Editing a nanobody against a Thermotoga HMA domain protein

The target is an HMA domain-containing protein from Thermotoga.

Target sequence: MRRLNYFMLKGAKTEEDYKRVKEAIEKLDGVFKVDYEMAAEVVGVDYDDEKVSKEQIKSAVDSLGYTLII

Starting nanobody, numbered sequentially along the chain: EVQLVESGGGLVQAGGSLRLSCAASGFTVSDYLMGWYRQAPGKQRVVVASIVQNGAANYANSVKGRFTISRDNAKNTVYLQMNSLKPEDTAVYYCARWIVTDYYTGFSWGQGTQVTVSS

Computed backbone of the complex, before any changes:
């Protein structure tokens, strides 16, 4: 099933931090689009939940040293 | 057609309270990042509060502890409860939806509602 989820992101400060997060999520199979709204500290992810889970998305982000709230 | 209609603005004395409402149509508020932004005369529009699908909220430091964002999914409406208002809170307040798709990322905005806090 195709899903659009918005996740709060903690620990990221700069646009480079947000770009690292976007790129890491985009590498996961089943992700269609990632973008961010830094002012709201949010990452939006459009994905196929039969190929990738929100827990897998969180794991990819947290491994970079940030915290994604699912 | 996506529409966001703000209401509840007005003139209030410092220390007072107001509740803003954002009635949404054309989409379900609980499916998106929803937010309140404000713009004072001659200033940039800045985020005040936002809420995501799971109900997690974020606030600008200047309003933490005074403002609360919430939503009523049955009414498809987002609220901003503003307490302990200060003259520096004077601005036009806008409701916003942020959407991310594979072909579009952007905001939908309401018309805004004026909040004026007198000292």
């Amino acid at each position: 099933m195709r899903r659009l989820n918005y996740f709060m992101l903690k620990g990221a400060k700069t646009e480079e931090d947000y770009k690292r997060v976007k790129e890491a999520i985009e590498k996961l199979d089943g992700v269609f689009k990632v973008d961010y709204e830094m002012a709201a500290e949010v990452v939006g992810v459009d994905y196929d939940d039969e190929k990738v889970s929100k827990e897998q998305i969180k794991s990819a982000v947290d491994s970079l040293g940030y915290t994604l709230i699912i | 057609e996506v529409q966001l209609v703000e209401s509840g603005g007005g003139l209030v004395q410092a220390g007072g309270s107001l509740r803003l409402s954002c009635a949404a149509s054309g989409f379900t508020v609980s499916d998106y990042l929803m937010g309140w932004y404000r713009q004072a005369p001659g200033k940039q529009r800045v985020v005040v509060a936002s809420i995501v699908q799971n109900g997690a909220a974020n606030y600008a430091n200047s309003v933490k502890g005074r403002f609360t964002i919430s939503r009523d999914n049955a009414k498809n409406t987002v609220y901003l409860q503003m307490n302990s208002l200060k003259p520096e809170d004077t601005a036009v307040y806008y409701c916003a939806r942020w959407i991310v798709t594979d072909y579009y990322t952007g905001f939908s905005w309401g018309q805004g509602t004026q909040v004026t806090v007198s000292s």

Every structure and outcome here is a computed prediction, and none has been confirmed by experiment.

The first trial makes the edit W98→Y in CDR3 of the starting nanobody. W98 rests against target Y6, D35, Y36 and E37, and its backbone hydrogen bonds to Y6. The edit leaves predicted affinity about as it is. Tyrosine keeps most of these contacts, giving up target D35 but bonding to the backbone of target Y36, so one aromatic ring seems able to stand in for the other. The starting design remains the template, the best design so far and the one that receives the next edit.

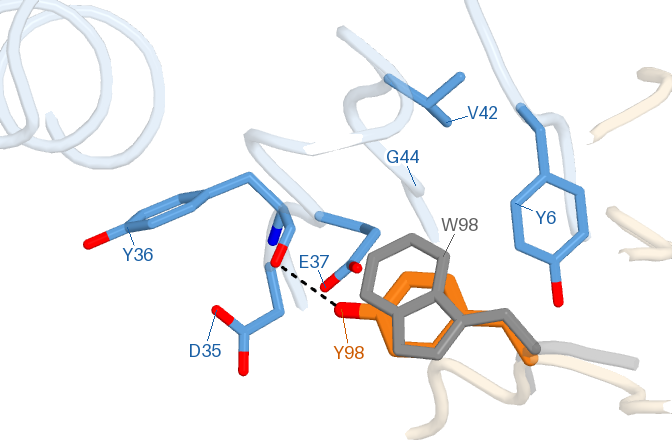
W98→Y beside target Y6, D35, Y36 and E37, with the old side chain gray, the new one orange and target residues blue. The close-ups each come from a single predicted structure, whose polar contacts are dashed; the description keeps to bonds found in a majority of the models.

Trial 2 is V52→I/N58→F/I99→P/T101→N. In CDR2, V52 touches target Y6, M8 and V42, while N58 touches target M8 and bonds to the backbone of A40. The two CDR3 residues only graze the target. The combination probably impairs recognition severely, as the model finds no reliable way to dock it. Proline could distort CDR3, but no single edit can be blamed.

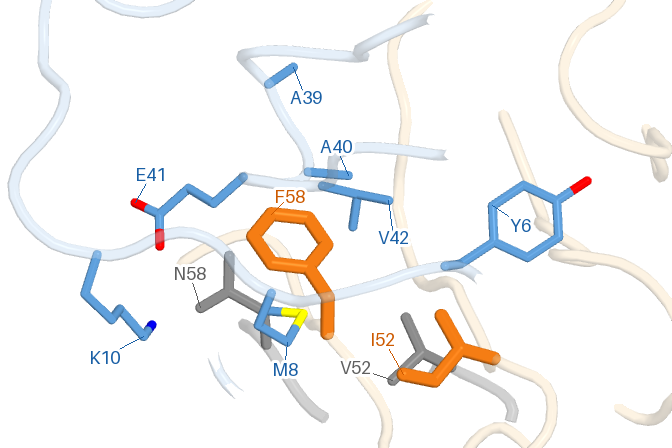
N58→F and V52→I with target Y6, M8, A40 and V42.

Trial 3 tests Q53→F in CDR2. Q53 hydrogen bonds to the backbone of target L4 and Y6 and lies against N5 and Y6. Against the template, the variant loses heavily on predicted affinity. Phenylalanine touches target N5, Y6 and F7, but its ring cannot make those hydrogen bonds. This stretch of target strand apparently needs a polar partner.

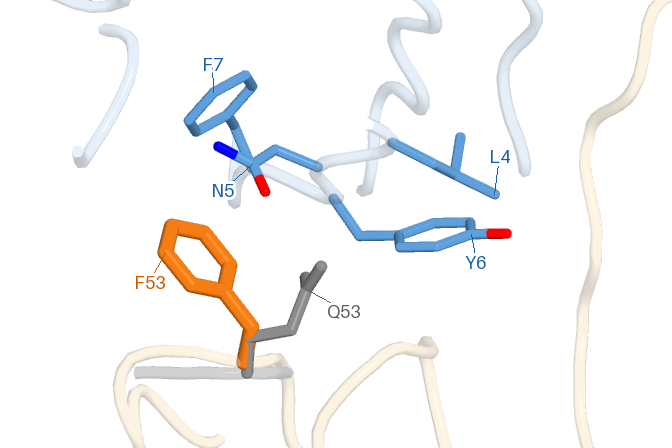
Q53→F beside target L4, N5, Y6 and F7.

Trial 4, W98→L, puts a branched aliphatic side chain where tryptophan covers target Y6 and D35 through E37. Computed affinity turns out far lower, and no dependable bound arrangement emerges. Since tyrosine is tolerated here, the likely requirement is a broad, flat ring, which leucine lacks despite being hydrophobic.

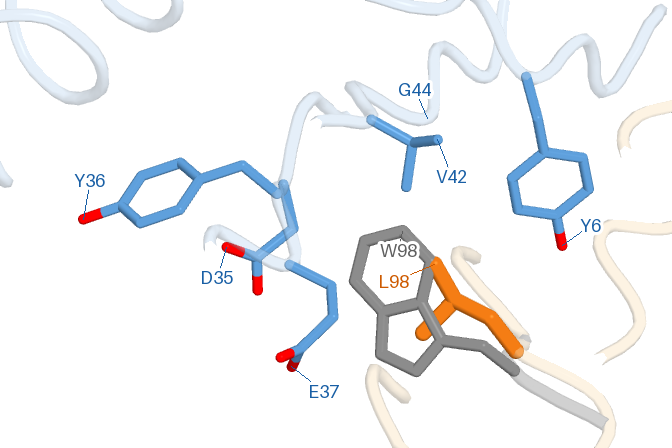
W98→L among target Y6, D35, Y36 and E37.

Trial 5 reverses a CDR3 charge with D102→R. D102 forms a salt bridge with target R2 and also sits near the negatively charged target D46. The edit improves predicted affinity. The salt bridge goes, but R102 lies against target F32 and makes a backbone hydrogen bond to D46. Relief of charge repulsion, together with the new packing, plausibly outweighs the loss. This variant becomes the template.

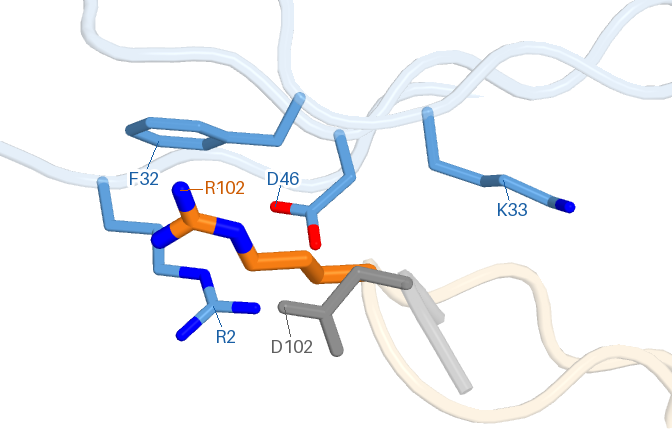
D102→R with target R2, F32, K33 and D46.

Trial 6 stays in CDR3 with V100→W/T101→N/T105→Q/F107→Y. V100 touches target K33, D35 and G44 and has a backbone hydrogen bond to Y6. T101 makes little contact, T105 meets target D35, and F107 meets target E37. Per the model, recognition is probably much impaired. W100 reaches more of the target, yet target Y6 loses its backbone bonds from binder positions 98 and 100 and its contact with binder Y32. The bulky tryptophan may shift the loop, though it is not tested alone.

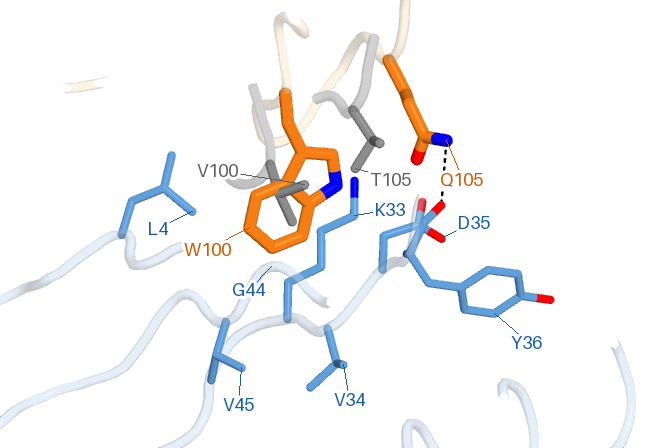
V100→W and T105→Q near target L4, K33, D35 and Y36.

Trial 7 combines S50→L/V52→W/W98→N/T105→D. S50 in CDR2 brushes target A40, V52 touches target Y6 and M8, and both W98 and T105 contact the target strand carrying D35. The variant loses badly to the template on predicted affinity and cannot be placed with confidence. Removing the ring at 98 is a likely cause, and an aspartate near target D35 could add repulsion.

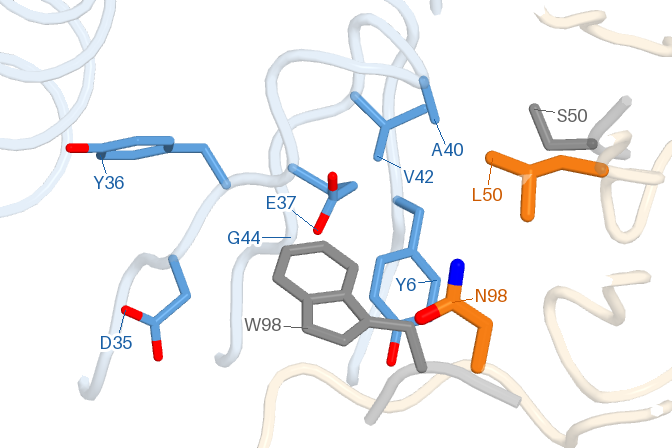
W98→N and S50→L with target Y6, D35, E37 and A40.

Trial 8 is L33→I, a change of shape in CDR1, where L33 contacts target Y6 and V42. Modelled affinity comes out lower. Isoleucine touches the same pair, while binder W98 gains target V42 and binder F107 loses target E37. Branching closer to the backbone may fit less well, but the contacts offer no clear explanation.

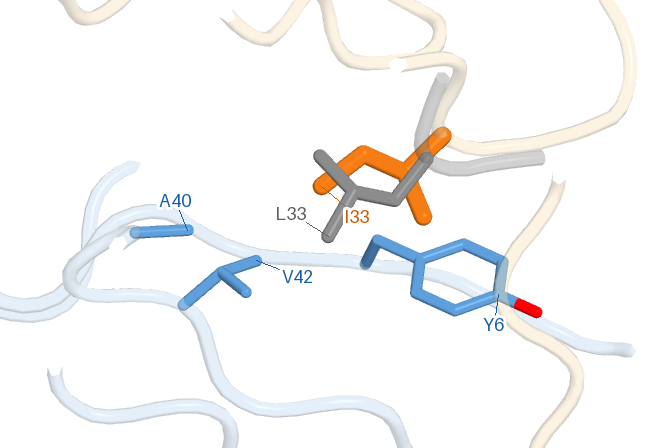
L33→I beside target Y6, A40 and V42.

Trial 9 spans the three CDRs with D31→W/V52→M/A56→K/T101→Y. V52 sits on target Y6 and M8, and the others lie at the fringe of the interface. The edits leave predicted affinity roughly as is. M52 touches target Y6 and F7, K56 reaches target M8, Y101 reaches target L4, and W31 stays peripheral. These sites seem to have room for larger residues, but with no net benefit the template is kept.

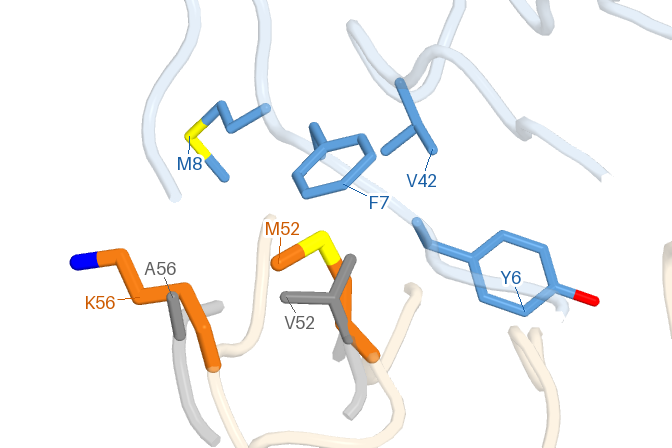
V52→M and A56→K with target Y6, F7, M8 and V42.

Trial 10 makes W98→N alone, replacing the ring that lies across target Y6, D35, Y36 and E37 with a small amide. In the prediction, this probably does great harm to recognition. The backbone hydrogen bond to target Y6 survives, but all of the residue's packing disappears. That suggests the value of position 98 lies mainly in the surface its side chain covers.

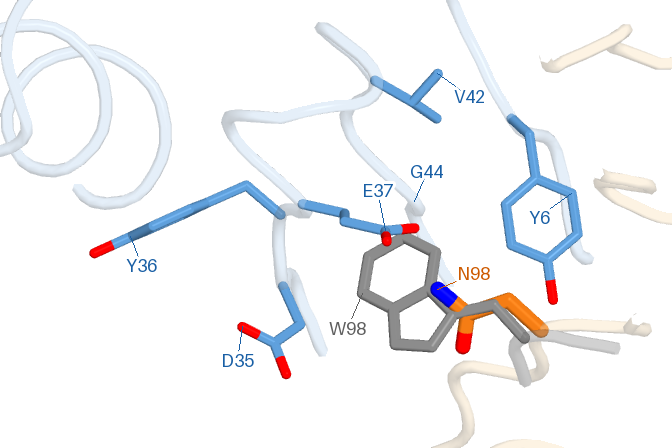
W98→N among target Y6, D35, Y36 and E37.

Trial 11 tries I99→Y in CDR3, where isoleucine only skims target L4 and Y6. The variant loses to the template on computed affinity. Y99 now rests on target L4 and some contacts appear elsewhere, while binder V100 lets go of target K33. The contacts do not readily explain the drop, and they show that touching more of the target need not help.

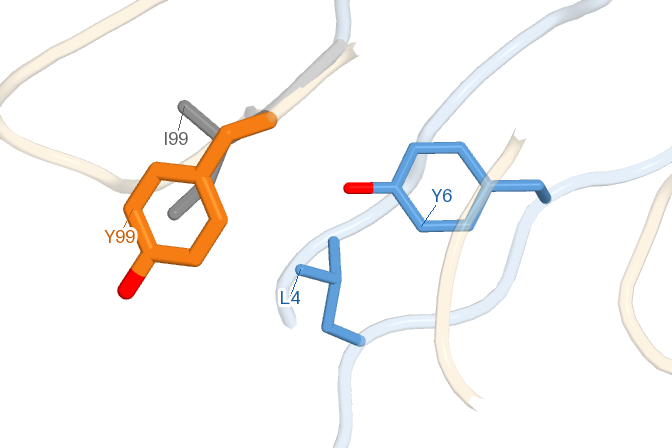
I99→Y next to target L4 and Y6.

Trial 12 swaps the same lightly engaged residue for a smaller, polar one, I99→T. Predicted affinity is essentially unchanged. Threonine just grazes target Y6. Binder V100 gains packing on that tyrosine, while binder W98 loses its backbone bond to it and binder Y32 loses target L4. The isoleucine side chain appears to contribute little, and the template stays as it is.

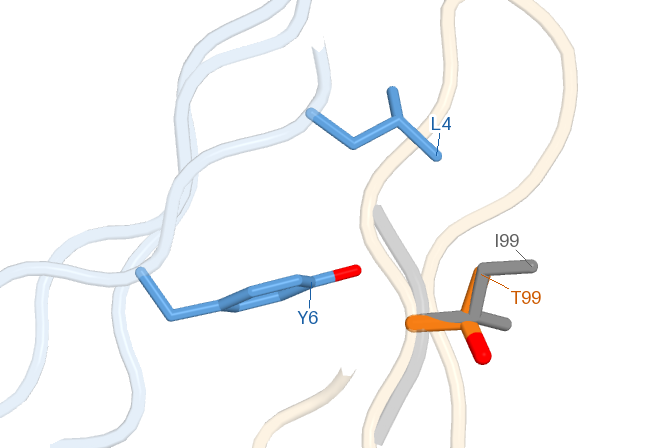
I99→T next to target L4 and Y6.

Trial 13 is Q53→I, at the glutamine that bonds to the backbone of target L4 and Y6. The edit sharply weakens predicted affinity. Isoleucine lies against target N5 and Y6 without hydrogen bonding, and binder V100 loses its backbone bond to target Y6. An aromatic and an aliphatic replacement have now fared alike, pointing to glutamine's amide as the important feature.

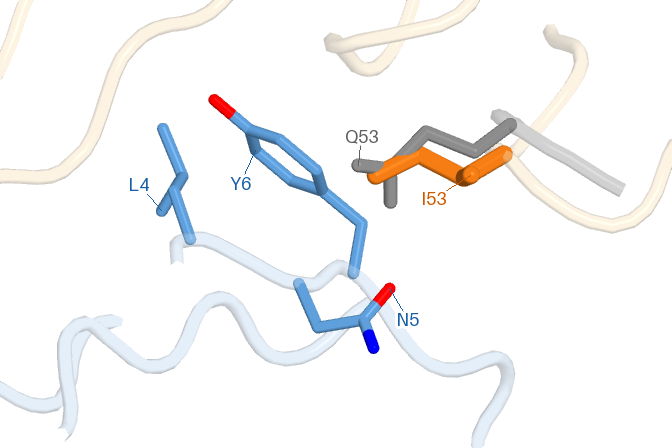
Q53→I beside target L4, N5 and Y6.

Trial 14 brings together A56→V/W98→F/V100→N/T105→Y. A56 scarcely reaches target M8. The three CDR3 residues all touch target D35, and W98 and V100 also bond to target Y6. Per the model, recognition probably suffers greatly, and the binding geometry is uncertain. With several packing residues changed at once, this does not tell us whether phenylalanine alone could serve at 98.

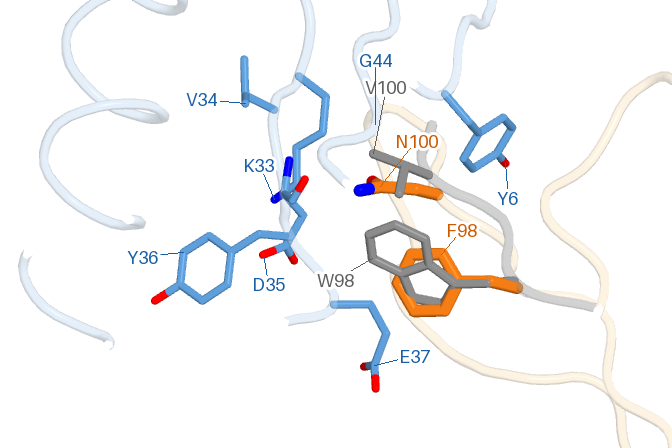
V100→N and W98→F, overlaid on the template's pose, with target Y6, K33, D35 and E37.

Trial 15 is S50→F/N58→M/W98→N/T101→D. S50 and T101 make only glancing contact, N58 touches target M8, and W98 covers target Y6 and D35 through E37. The variant falls far behind the template on predicted affinity, with no trustworthy docked structure. W98→N is very damaging alone and could account for this, so little can be said about the other edits.

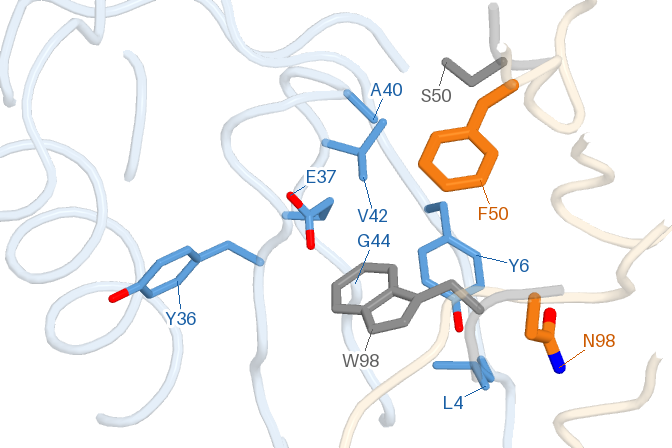
W98→N and S50→F with target Y6, Y36, E37 and A40.

Trial 16 removes a methyl group with T101→S, at a residue in faint contact with target R2, K33 and D46. Expected affinity turns out about the same. Serine is just as loosely engaged with these neighbors, so the methyl probably does little. The edit is not carried forward.

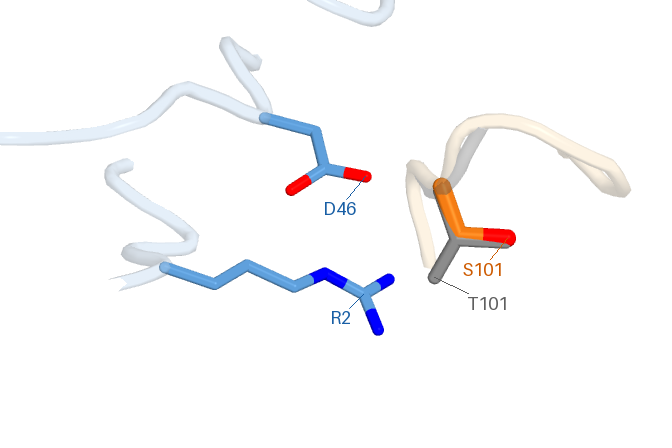
T101→S near target R2 and D46.

Trial 17 adds a hydroxyl with F107→Y, on the ring that leans against target E37. This leaves predicted affinity about level, and the template keeps F107. A hydrogen bond to target E37 replaces the packing contact. The trade may be even because both polar groups must give up bonds to water in order to pair.

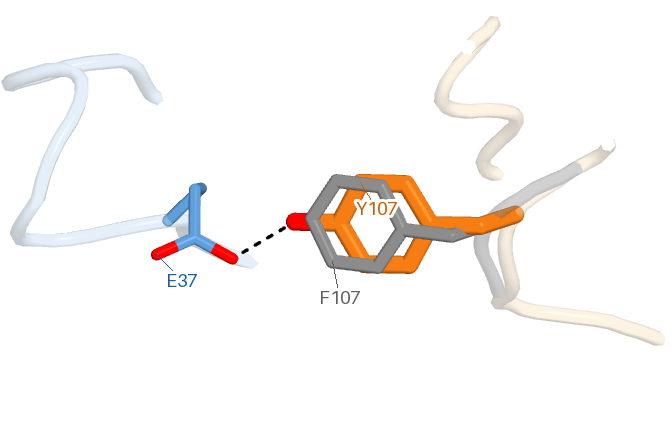
F107→Y beside target E37.

Trial 18 tests N58→Y in CDR2, where the template's asparagine touches only target M8. The model suggests that the edit probably enhances recognition. Tyrosine spreads across target M8, A39, A40 and E41 and hydrogen bonds to the backbone of A39. Elsewhere, binder N54 bonds to the backbone of target I70, and binder W98 reaches target V42. A ring with a polar tip plausibly suits this mix of nonpolar side chains and available backbone. The variant becomes the template.

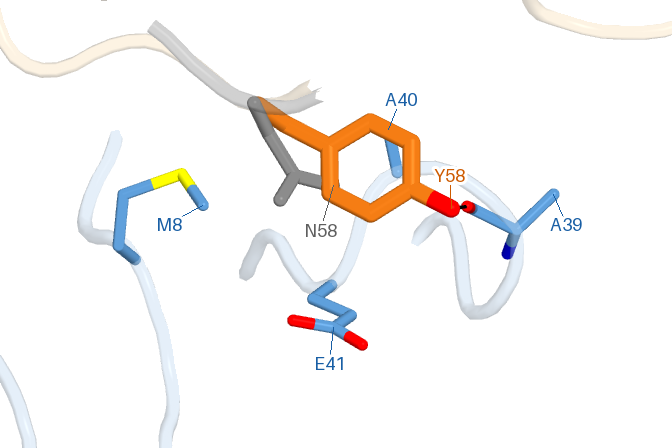
N58→Y with target M8, A39, A40 and E41.

Trial 19 is L33→M/S50→V/Y58→N/I99→T. L33 touches target Y6 and V42, S50 brushes target A40, Y58 covers target M8 and A39 through E41, and I99 skims target L4 and Y6. Against the template, the variant wins on predicted affinity and takes its place. M33 keeps leucine's partners, V50 settles against target A40, and T99 stays marginal. The restored N58 touches target M8 and bonds to E41 and the backbone of A40, while binder framework residue Y37 bonds to target E37. Closer packing around target A40 may let asparagine work well here, but the gain belongs to the edits as a group.

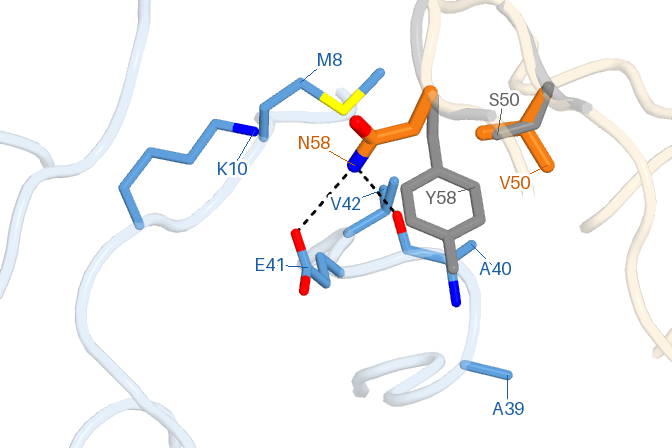
Y58→N and S50→V with target M8, A39, A40 and E41.

That variant is the best overall and is predicted to bind far better than the start, with a confidently modelled interface. It carries L33→M/S50→V/I99→T/D102→R, with position 58 back at asparagine.

Final sequence: EVQLVESGGGLVQAGGSLRLSCAASGFTVSDYMMGWYRQAPGKQRVVVAVIVQNGAANYANSVKGRFTISRDNAKNTVYLQMNSLKPEDTAVYYCARWTVTRYYTGFSWGQGTQVTVSS

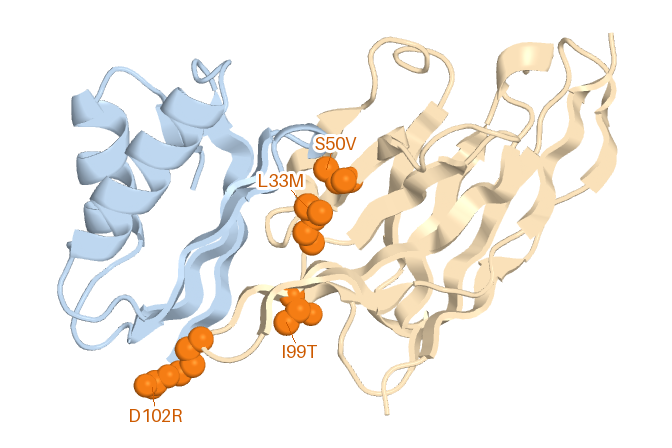
The whole final complex, with the target pale blue, the binder pale orange and the side chains that differ from the start as orange spheres.

The predictions favor a binder that surrounds target Y6 and covers the neighboring strands, with binder positions 53 and 98 as the clearest anchors. Position 53 does best as glutamine, hydrogen bonding to the backbone of target L4 and Y6, and position 98 needs a large aromatic side chain, tryptophan or tyrosine. Binder Y32, V52, V100 and a leucine or methionine at 33 supply the surrounding packing.

Toward the edges, the predictions favor arginine over aspartate at binder position 102, near target F32 and D46. The patch around target A40 suits either tyrosine at binder position 58 or asparagine accompanied by M33, V50 and T99. Binder positions 101 and 107 tolerate conservative swaps. The changes to avoid are hydrophobic replacements at 53, smaller nonaromatic residues at 98, isoleucine at 33, tyrosine at 99, and replacing several of CDR3's packing residues at once.